Designing a minibinder for ribosomal protein bL9

The target is large ribosomal subunit protein bL9 from Myxococcota, possibly a single domain of it: MISVILKQDVDNLGRAGEIVQVKPGYGRNYLIPRGMALLATRGNVAQHEHYKRAIEAERAKLHAEQRKIADLLQTTTVSIARKAGKDNKLFGSVGPRDIVEALAMQNIDLDRRLVKLDDPIRETGTFEVPVRFSLDLQVGLKVNVVGI

The starting binder has 94 residues: SRIRRKIRRLEAREERIKRYLRELQEHLRRRRAQGEDSERNRQLEEVIRQAQRALRIIRMRRRAYRRELRRGGGGGGRRHHRREHRRRRRSRRR

Structure prediction before any mutation:
Amino acid sequence: MISVILKQDVDNLGRAGEIVQVKPGYGRNYLIPRGMALLATRGNVAQHEHYKRAIEAERAKLHAEQRKIADLLQTTTVSIARKAGKDNKLFGSVGPRDIVEALAMQNIDLDRRLVKLDDPIRETGTFEVPVRFSLDLQVGLKVNVVGI
Amino acid sequence: SRIRRKIRRLEAREERIKRYLRELQEHLRRRRAQGEDSERNRQLEEVIRQAQRALRIIRMRRRAYRRELRRGGGGGGRRHHRREHRRRRRSRRR
Repeated sequence: MISVILKQDVDNLGRAGEIVQVKPGYGRNYLIPRGMALLATRGNVAQHEHYKRAIEAERAKLHAEQRKIADLLQTTTVSIARKAGKDNKLFGSVGPRDIVEALAMQNIDLDRRLVKLDDPIRETGTFEVPVRFSLDLQVGLKVNVVGI
Repeated sequence: SRIRRKIRRLEAREERIKRYLRELQEHLRRRRAQGEDSERNRQLEEVIRQAQRALRIIRMRRRAYRRELRRGGGGGGRRHHRREHRRRRRSRRR
């Protein structure tokens, strides 16, 4: 029996990233030549753990960055001036693109797809616009539309 | 270069904000001349403050990128075209 690190899912054997025991012929003559596994040498095992920790660290870093932006947005008011009539209706509208551009003016870069605004804002006032970074992280952004 | 591209983008953004700011200031001036002293004037003042802050940040970033461009030229950054009177001809003698 030899130990191999699976590089992809293999039916009835294991998932990508698992270390499994296989017959030497199956490992050496089938799995390894096809790039489906690596021999579980001390070096390969160490490299696999390094990749795994690197992936986990990158995910944690992304989550921390999103959390910092979310916290900043909670204390930020975006003020946008637009032409409006006497009835407080805008001649145009304010959409996600306009909100992202206003945030950029405050040195906050945000992907417009994260701004969840079902209908464009068509009147003056104060609005709370959801910004969703993930299923577990959503904040309200205060948007103030001022008529001019 | 990438730095030059960033500078051009900041310059374009600066111009857009300057136009926006001029429109806001003119609109507020007109409202004040009409004797309007209302919550809308206060809100306009806030929009103006935000735009002015944005301009200060953009100018600071542009200066930082220009400094980086001078250092990051990797020693080859003296493409100074300004050889003004250096053009004196040596061949000219004497």

Two binder helices lie across target strands bearing Ser79, Ala81, Val146 and Ile148, and a target helix bearing Glu101, Met105 and Gln106. Every structure and binding effect here comes from computation rather than experiment. Each variant is compared with the parent, the best design so far. Replacements are always in the binder.

Is tryptophan in place of Arg13 likely to make the binder stickier toward the target?

Result: Yes, likely stickier. On the first helix, arginine only grazes the target's Ala104, whereas tryptophan rests against Ala104 and Met105. Its broad ring probably covers this nonpolar patch better. The binder's Glu23 also gains contact with target Ile148. This variant becomes the parent.

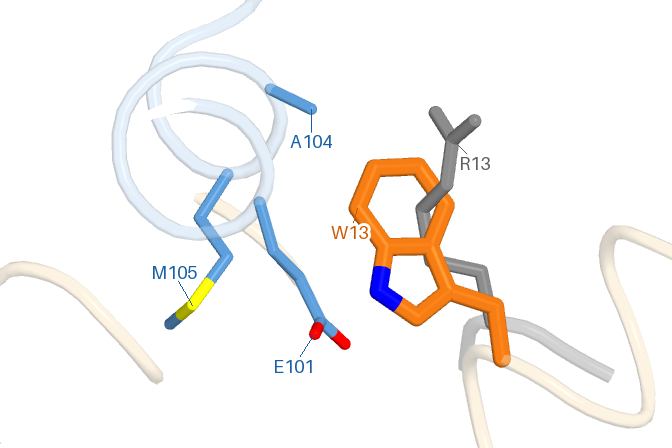
Tryptophan (orange) in place of Arg13 (gray), with target Glu101, Ala104 and Met105 (blue). Each close-up shows one of several predicted models, with close polar atoms joined by dashes; the discussion ignores those that don't recur across predictions.

A colleague expects valine in place of Gln43, together with alanine in place of Ala-adjacent Val47, to weaken binding. Do the predictions agree?

Result: No, predicted binding is stronger. On the second helix, position 43 keeps target Val146 and adds Asn144, while position 47 keeps Ser79 but gives up Val146. The binder's Leu24, Arg40 and Glu46 gain contacts too. Smaller side chains may let the helix settle against the strands, though neither replacement can be credited alone. Both are carried forward.

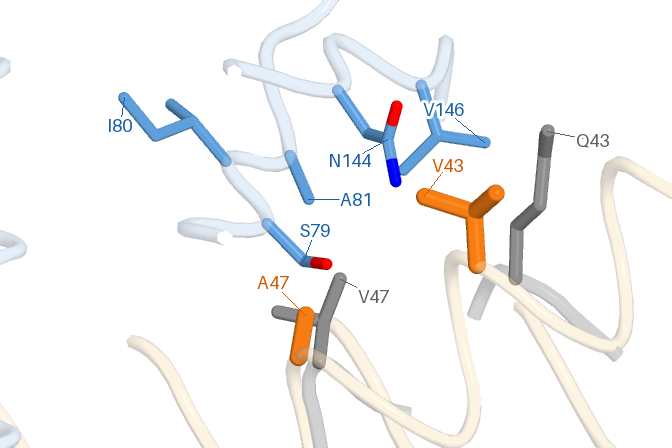
Valine at 43 and alanine at 47, with target Ser79, Ala81, Asn144 and Val146.

True or false: leucine in place of Arg93 would cost some binding.

Result: False; predicted binding is retained. Neither side chain makes lasting target contact from the binder's tail. The parent stays.

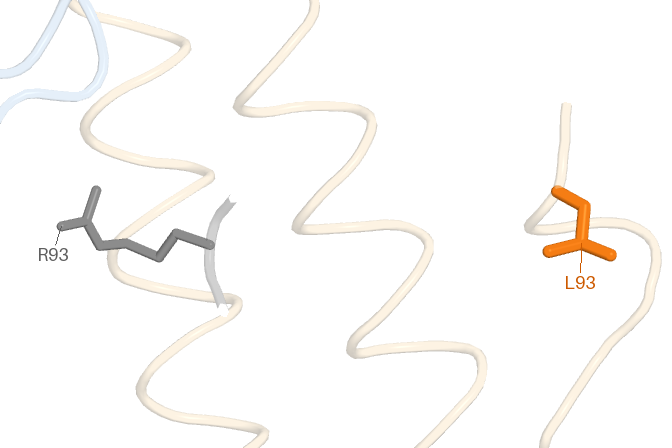
Leucine in place of Arg93, with the old binder overlaid on the new pose and no target residue nearby.

Is methionine in place of Glu23 likely to tighten binding?

Result: No, it likely loosens it. Methionine sits against target Ile148, which this first-helix glutamate only brushes, while the binder's Leu24 loses target Ala81. These contacts do not clearly explain the decline, but the position may favor a negative charge. Glutamate stays.

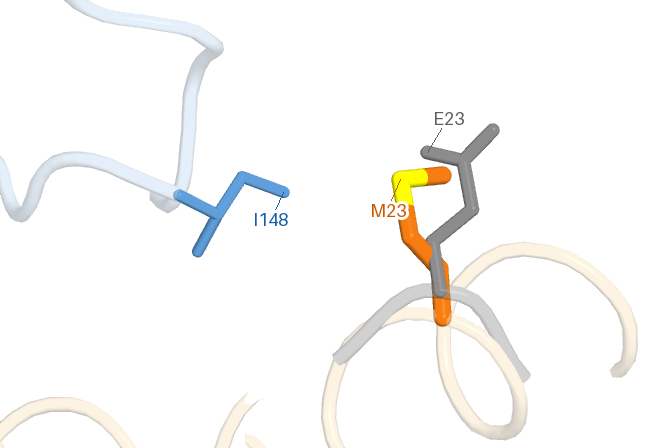
Methionine in place of Glu23, beside target Ile148.

My colleague thinks valine in place of Ile3 makes a poorer binder. Is that the prediction?

Result: No, computed binding is comparable. Neither residue engages the target from the start of the first helix, and the parent is kept.

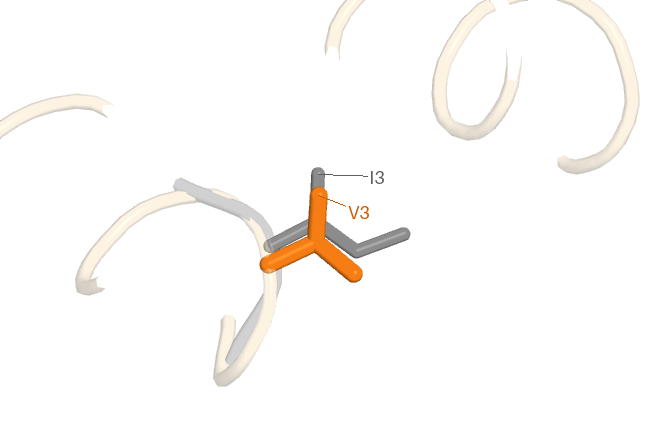
Valine in place of Ile3, with no target residue nearby.

True or false: glutamine in place of Glu11 would sacrifice some binding.

Result: False; modelled binding holds. This first-helix position has no stable target contact with or without its charge. Glutamate stays.

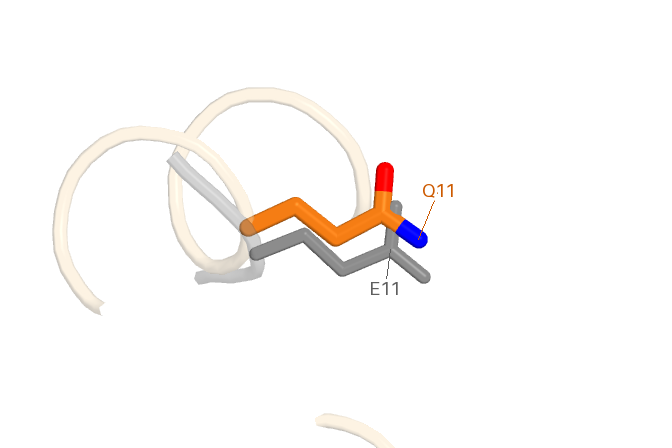
Glutamine in place of Glu11, with no target residue nearby.

Is lysine in place of Tyr20 likely to make the binder stickier?

Result: No, likely far less sticky, and no reliable bound arrangement emerges. From the first helix, tyrosine hydrogen-bonds to the backbone of target Ala81 and lies against Ala81 and Met105. A flexible, charged lysine probably cannot fill the ring's space or reproduce that bond. Tyrosine stays.

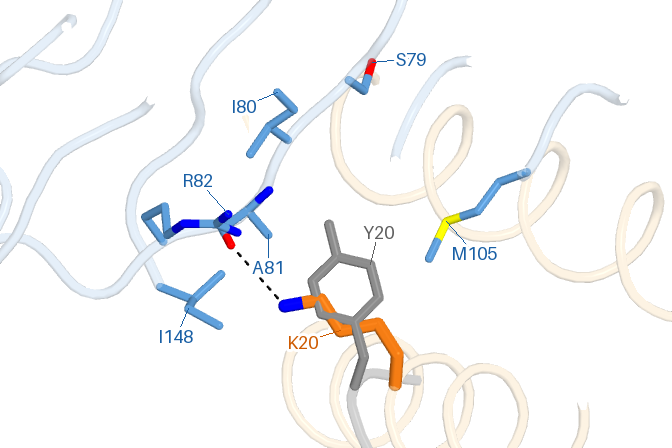
Lysine in place of Tyr20, with target Ser79, Ala81, Arg82, Met105 and Ile148.

A colleague expects weaker binding with glutamate in place of Arg61 and glutamine in place of Arg93. Do the predictions agree?

Result: Yes, predicted binding is weaker. Arg61, on the second helix, hydrogen-bonds to target Asn107, and glutamate loses that contact. Position 93 holds nothing either way and tolerated leucine, so position 61 is the likelier cause, though it is not tested alone. Neither replacement is kept.

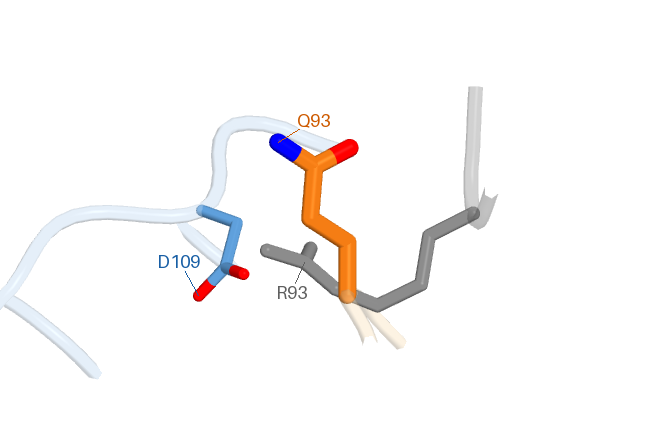
Glutamine in place of Arg93, with the old binder overlaid on the new pose and target Asp109 drawn.

True or false: isoleucine in place of Leu44 would cost some binding.

Result: False; predicted binding is retained. On the second helix, leucine lightly touches target Ala81, Val146 and Ile148. Isoleucine meets the last two more fully, but the binder's Leu24 loses Ala81, perhaps an even trade. Leucine stays.

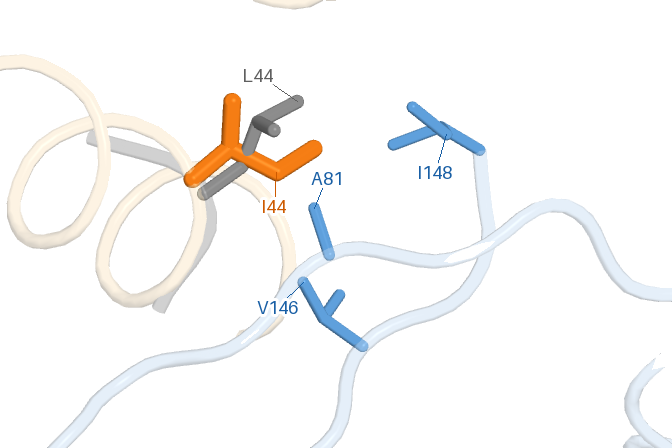
Isoleucine in place of Leu44, with target Ala81, Val146 and Ile148.

Is methionine in place of Ala54 likely to improve the binder's grip?

Result: No, the predicted grip is far weaker, with no dependable placement on the target. This second-helix alanine already sits against target Met105, so a long side chain probably has no room. The variant is dropped.

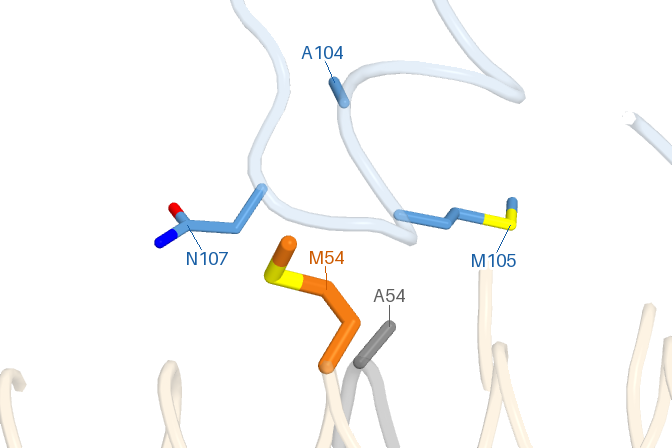
Methionine in place of Ala54, with target Ala104, Met105 and Asn107.

My colleague thinks glycine in place of Ala54 makes a poorer binder. Is that the prediction?

Result: No, computed binding is stronger. Glycine scarcely reaches target Met105, but the binder's Ile17 now meets it, and Trp13 gains packing and a hydrogen bond with target Glu101. Binder Tyr20 loses Met105, and Leu24 loses Ile148. Although glycine usually destabilizes helices, removing the methyl group may let the partners seat better, consistent with crowding by methionine. This variant becomes the parent.

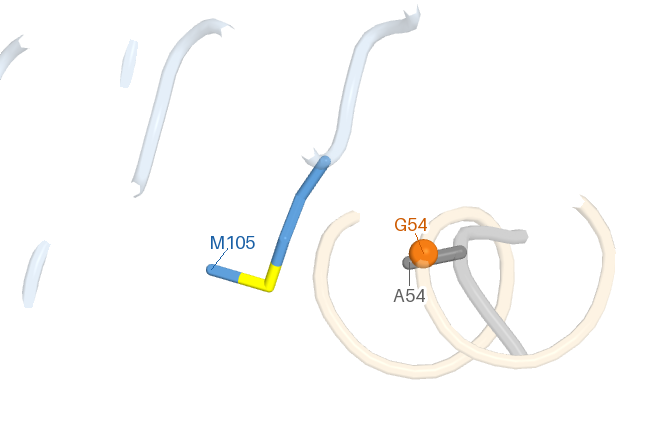
Glycine in place of Ala54, beside target Met105.

True or false: glutamate in place of both Arg40 and His80 would cost some binding.

Result: False; modelled binding holds. On the second helix, Arg40 hydrogen-bonds to target Asn88 and leans on Val146, while glutamate only skims them. The binder's Arg53 also loses packing with target Gln106. These contacts appear dispensable, and position 80, in the tail, has no steady partner. The parent stays.

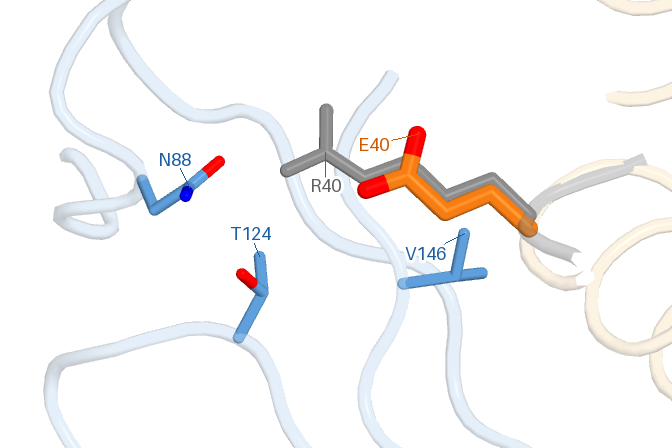
Glutamate in place of Arg40, with target Asn88, Thr124 and Val146.

Are leucine in place of Arg53 and valine in place of Arg89 likely to make the binder stickier?

Result: No, likely unchanged. On the second helix, Arg53 packs and hydrogen-bonds with target Gln106, whereas leucine just grazes Met105 and Gln106. The binder's Gln50 gains a hydrogen bond to Gln106, possibly compensating. Position 89, in the tail, stays clear of the target. Neither replacement is kept.

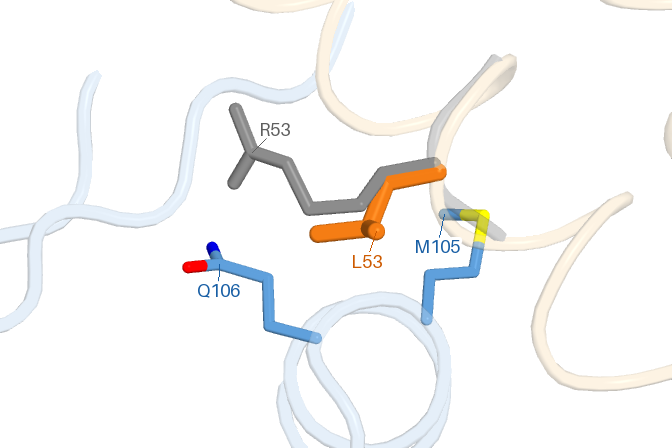
Leucine in place of Arg53, with target Met105 and Gln106.

A colleague expects valine in place of Ile3 to weaken the current parent. Do the predictions agree?

Result: No, predicted binding is again comparable. The position still lacks any lasting target contact, and isoleucine stays.

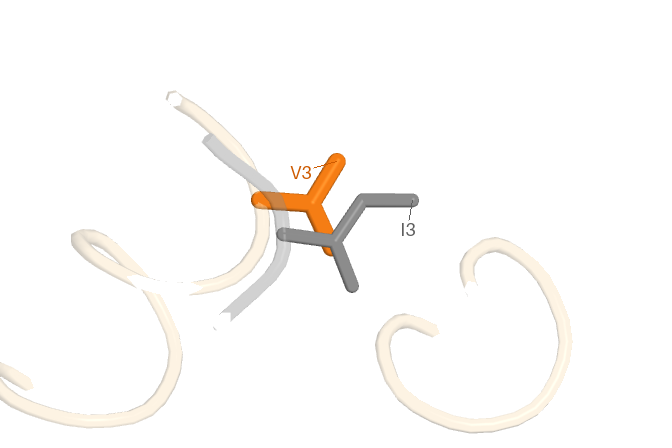
Valine in place of Ile3, with no target residue in range.

True or false: leucine in place of Arg53, on its own, would cost some binding.

Result: False; computed binding is retained. The arginine's bond to target Gln106 disappears, and the binder's Gln50 again supplies one, while losing contact with target Val78. Arg53 thus seems replaceable, but the parent stands.

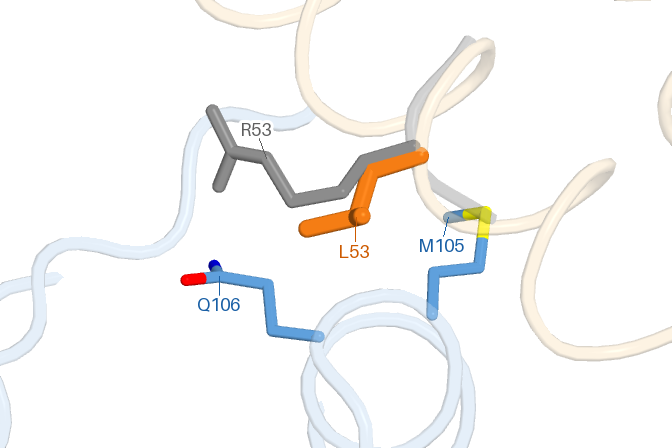
Leucine alone in place of Arg53, beside target Met105 and Gln106.

The best design carries Trp13, Val43, Ala47 and Gly54, and is predicted to bind far better than the start, with a confidently modelled interface: SRIRRKIRRLEAWEERIKRYLRELQEHLRRRRAQGEDSERNRVLEEAIRQAQRGLRIIRMRRRAYRRELRRGGGGGGRRHHRREHRRRRRSRRR

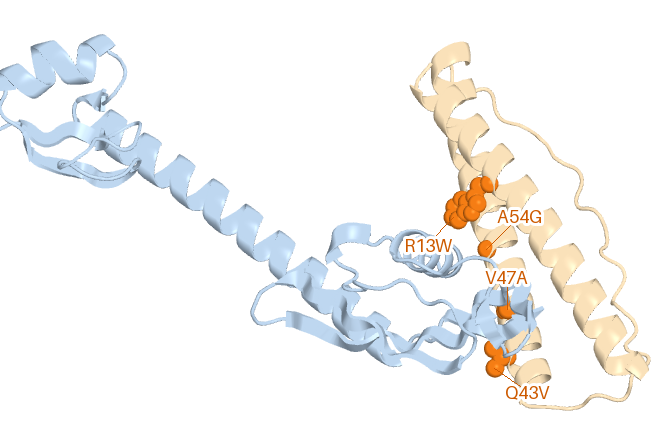
The final complex, with the target pale blue, the binder pale orange and the changed side chains as orange spheres.

On the binder's first helix, the predictions favor a large aromatic at 13 against target Glu101 and Ala104, and tyrosine at 20 bonding to the Ala81 backbone. Ile17 covers target Met105, and Arg16 pairs with Glu101. Glutamate is favored over methionine at 23, perhaps because of the salt bridge it forms with target Lys83 in the final model.

On the second helix, they favor valine at 43 with alanine at 47 against the target's strands, and glycine at 54 facing Met105. Gln50 bonds to the target backbone at Thr77 and Ser79, while Arg61 reaches target Asn107 and Asp109. Positions 3, 11, 40, 44, 53 and the tail tolerate the replacements tried. The predictions argue most strongly against lysine at 20 and bulk at 54, and probably also against a negative charge at 61.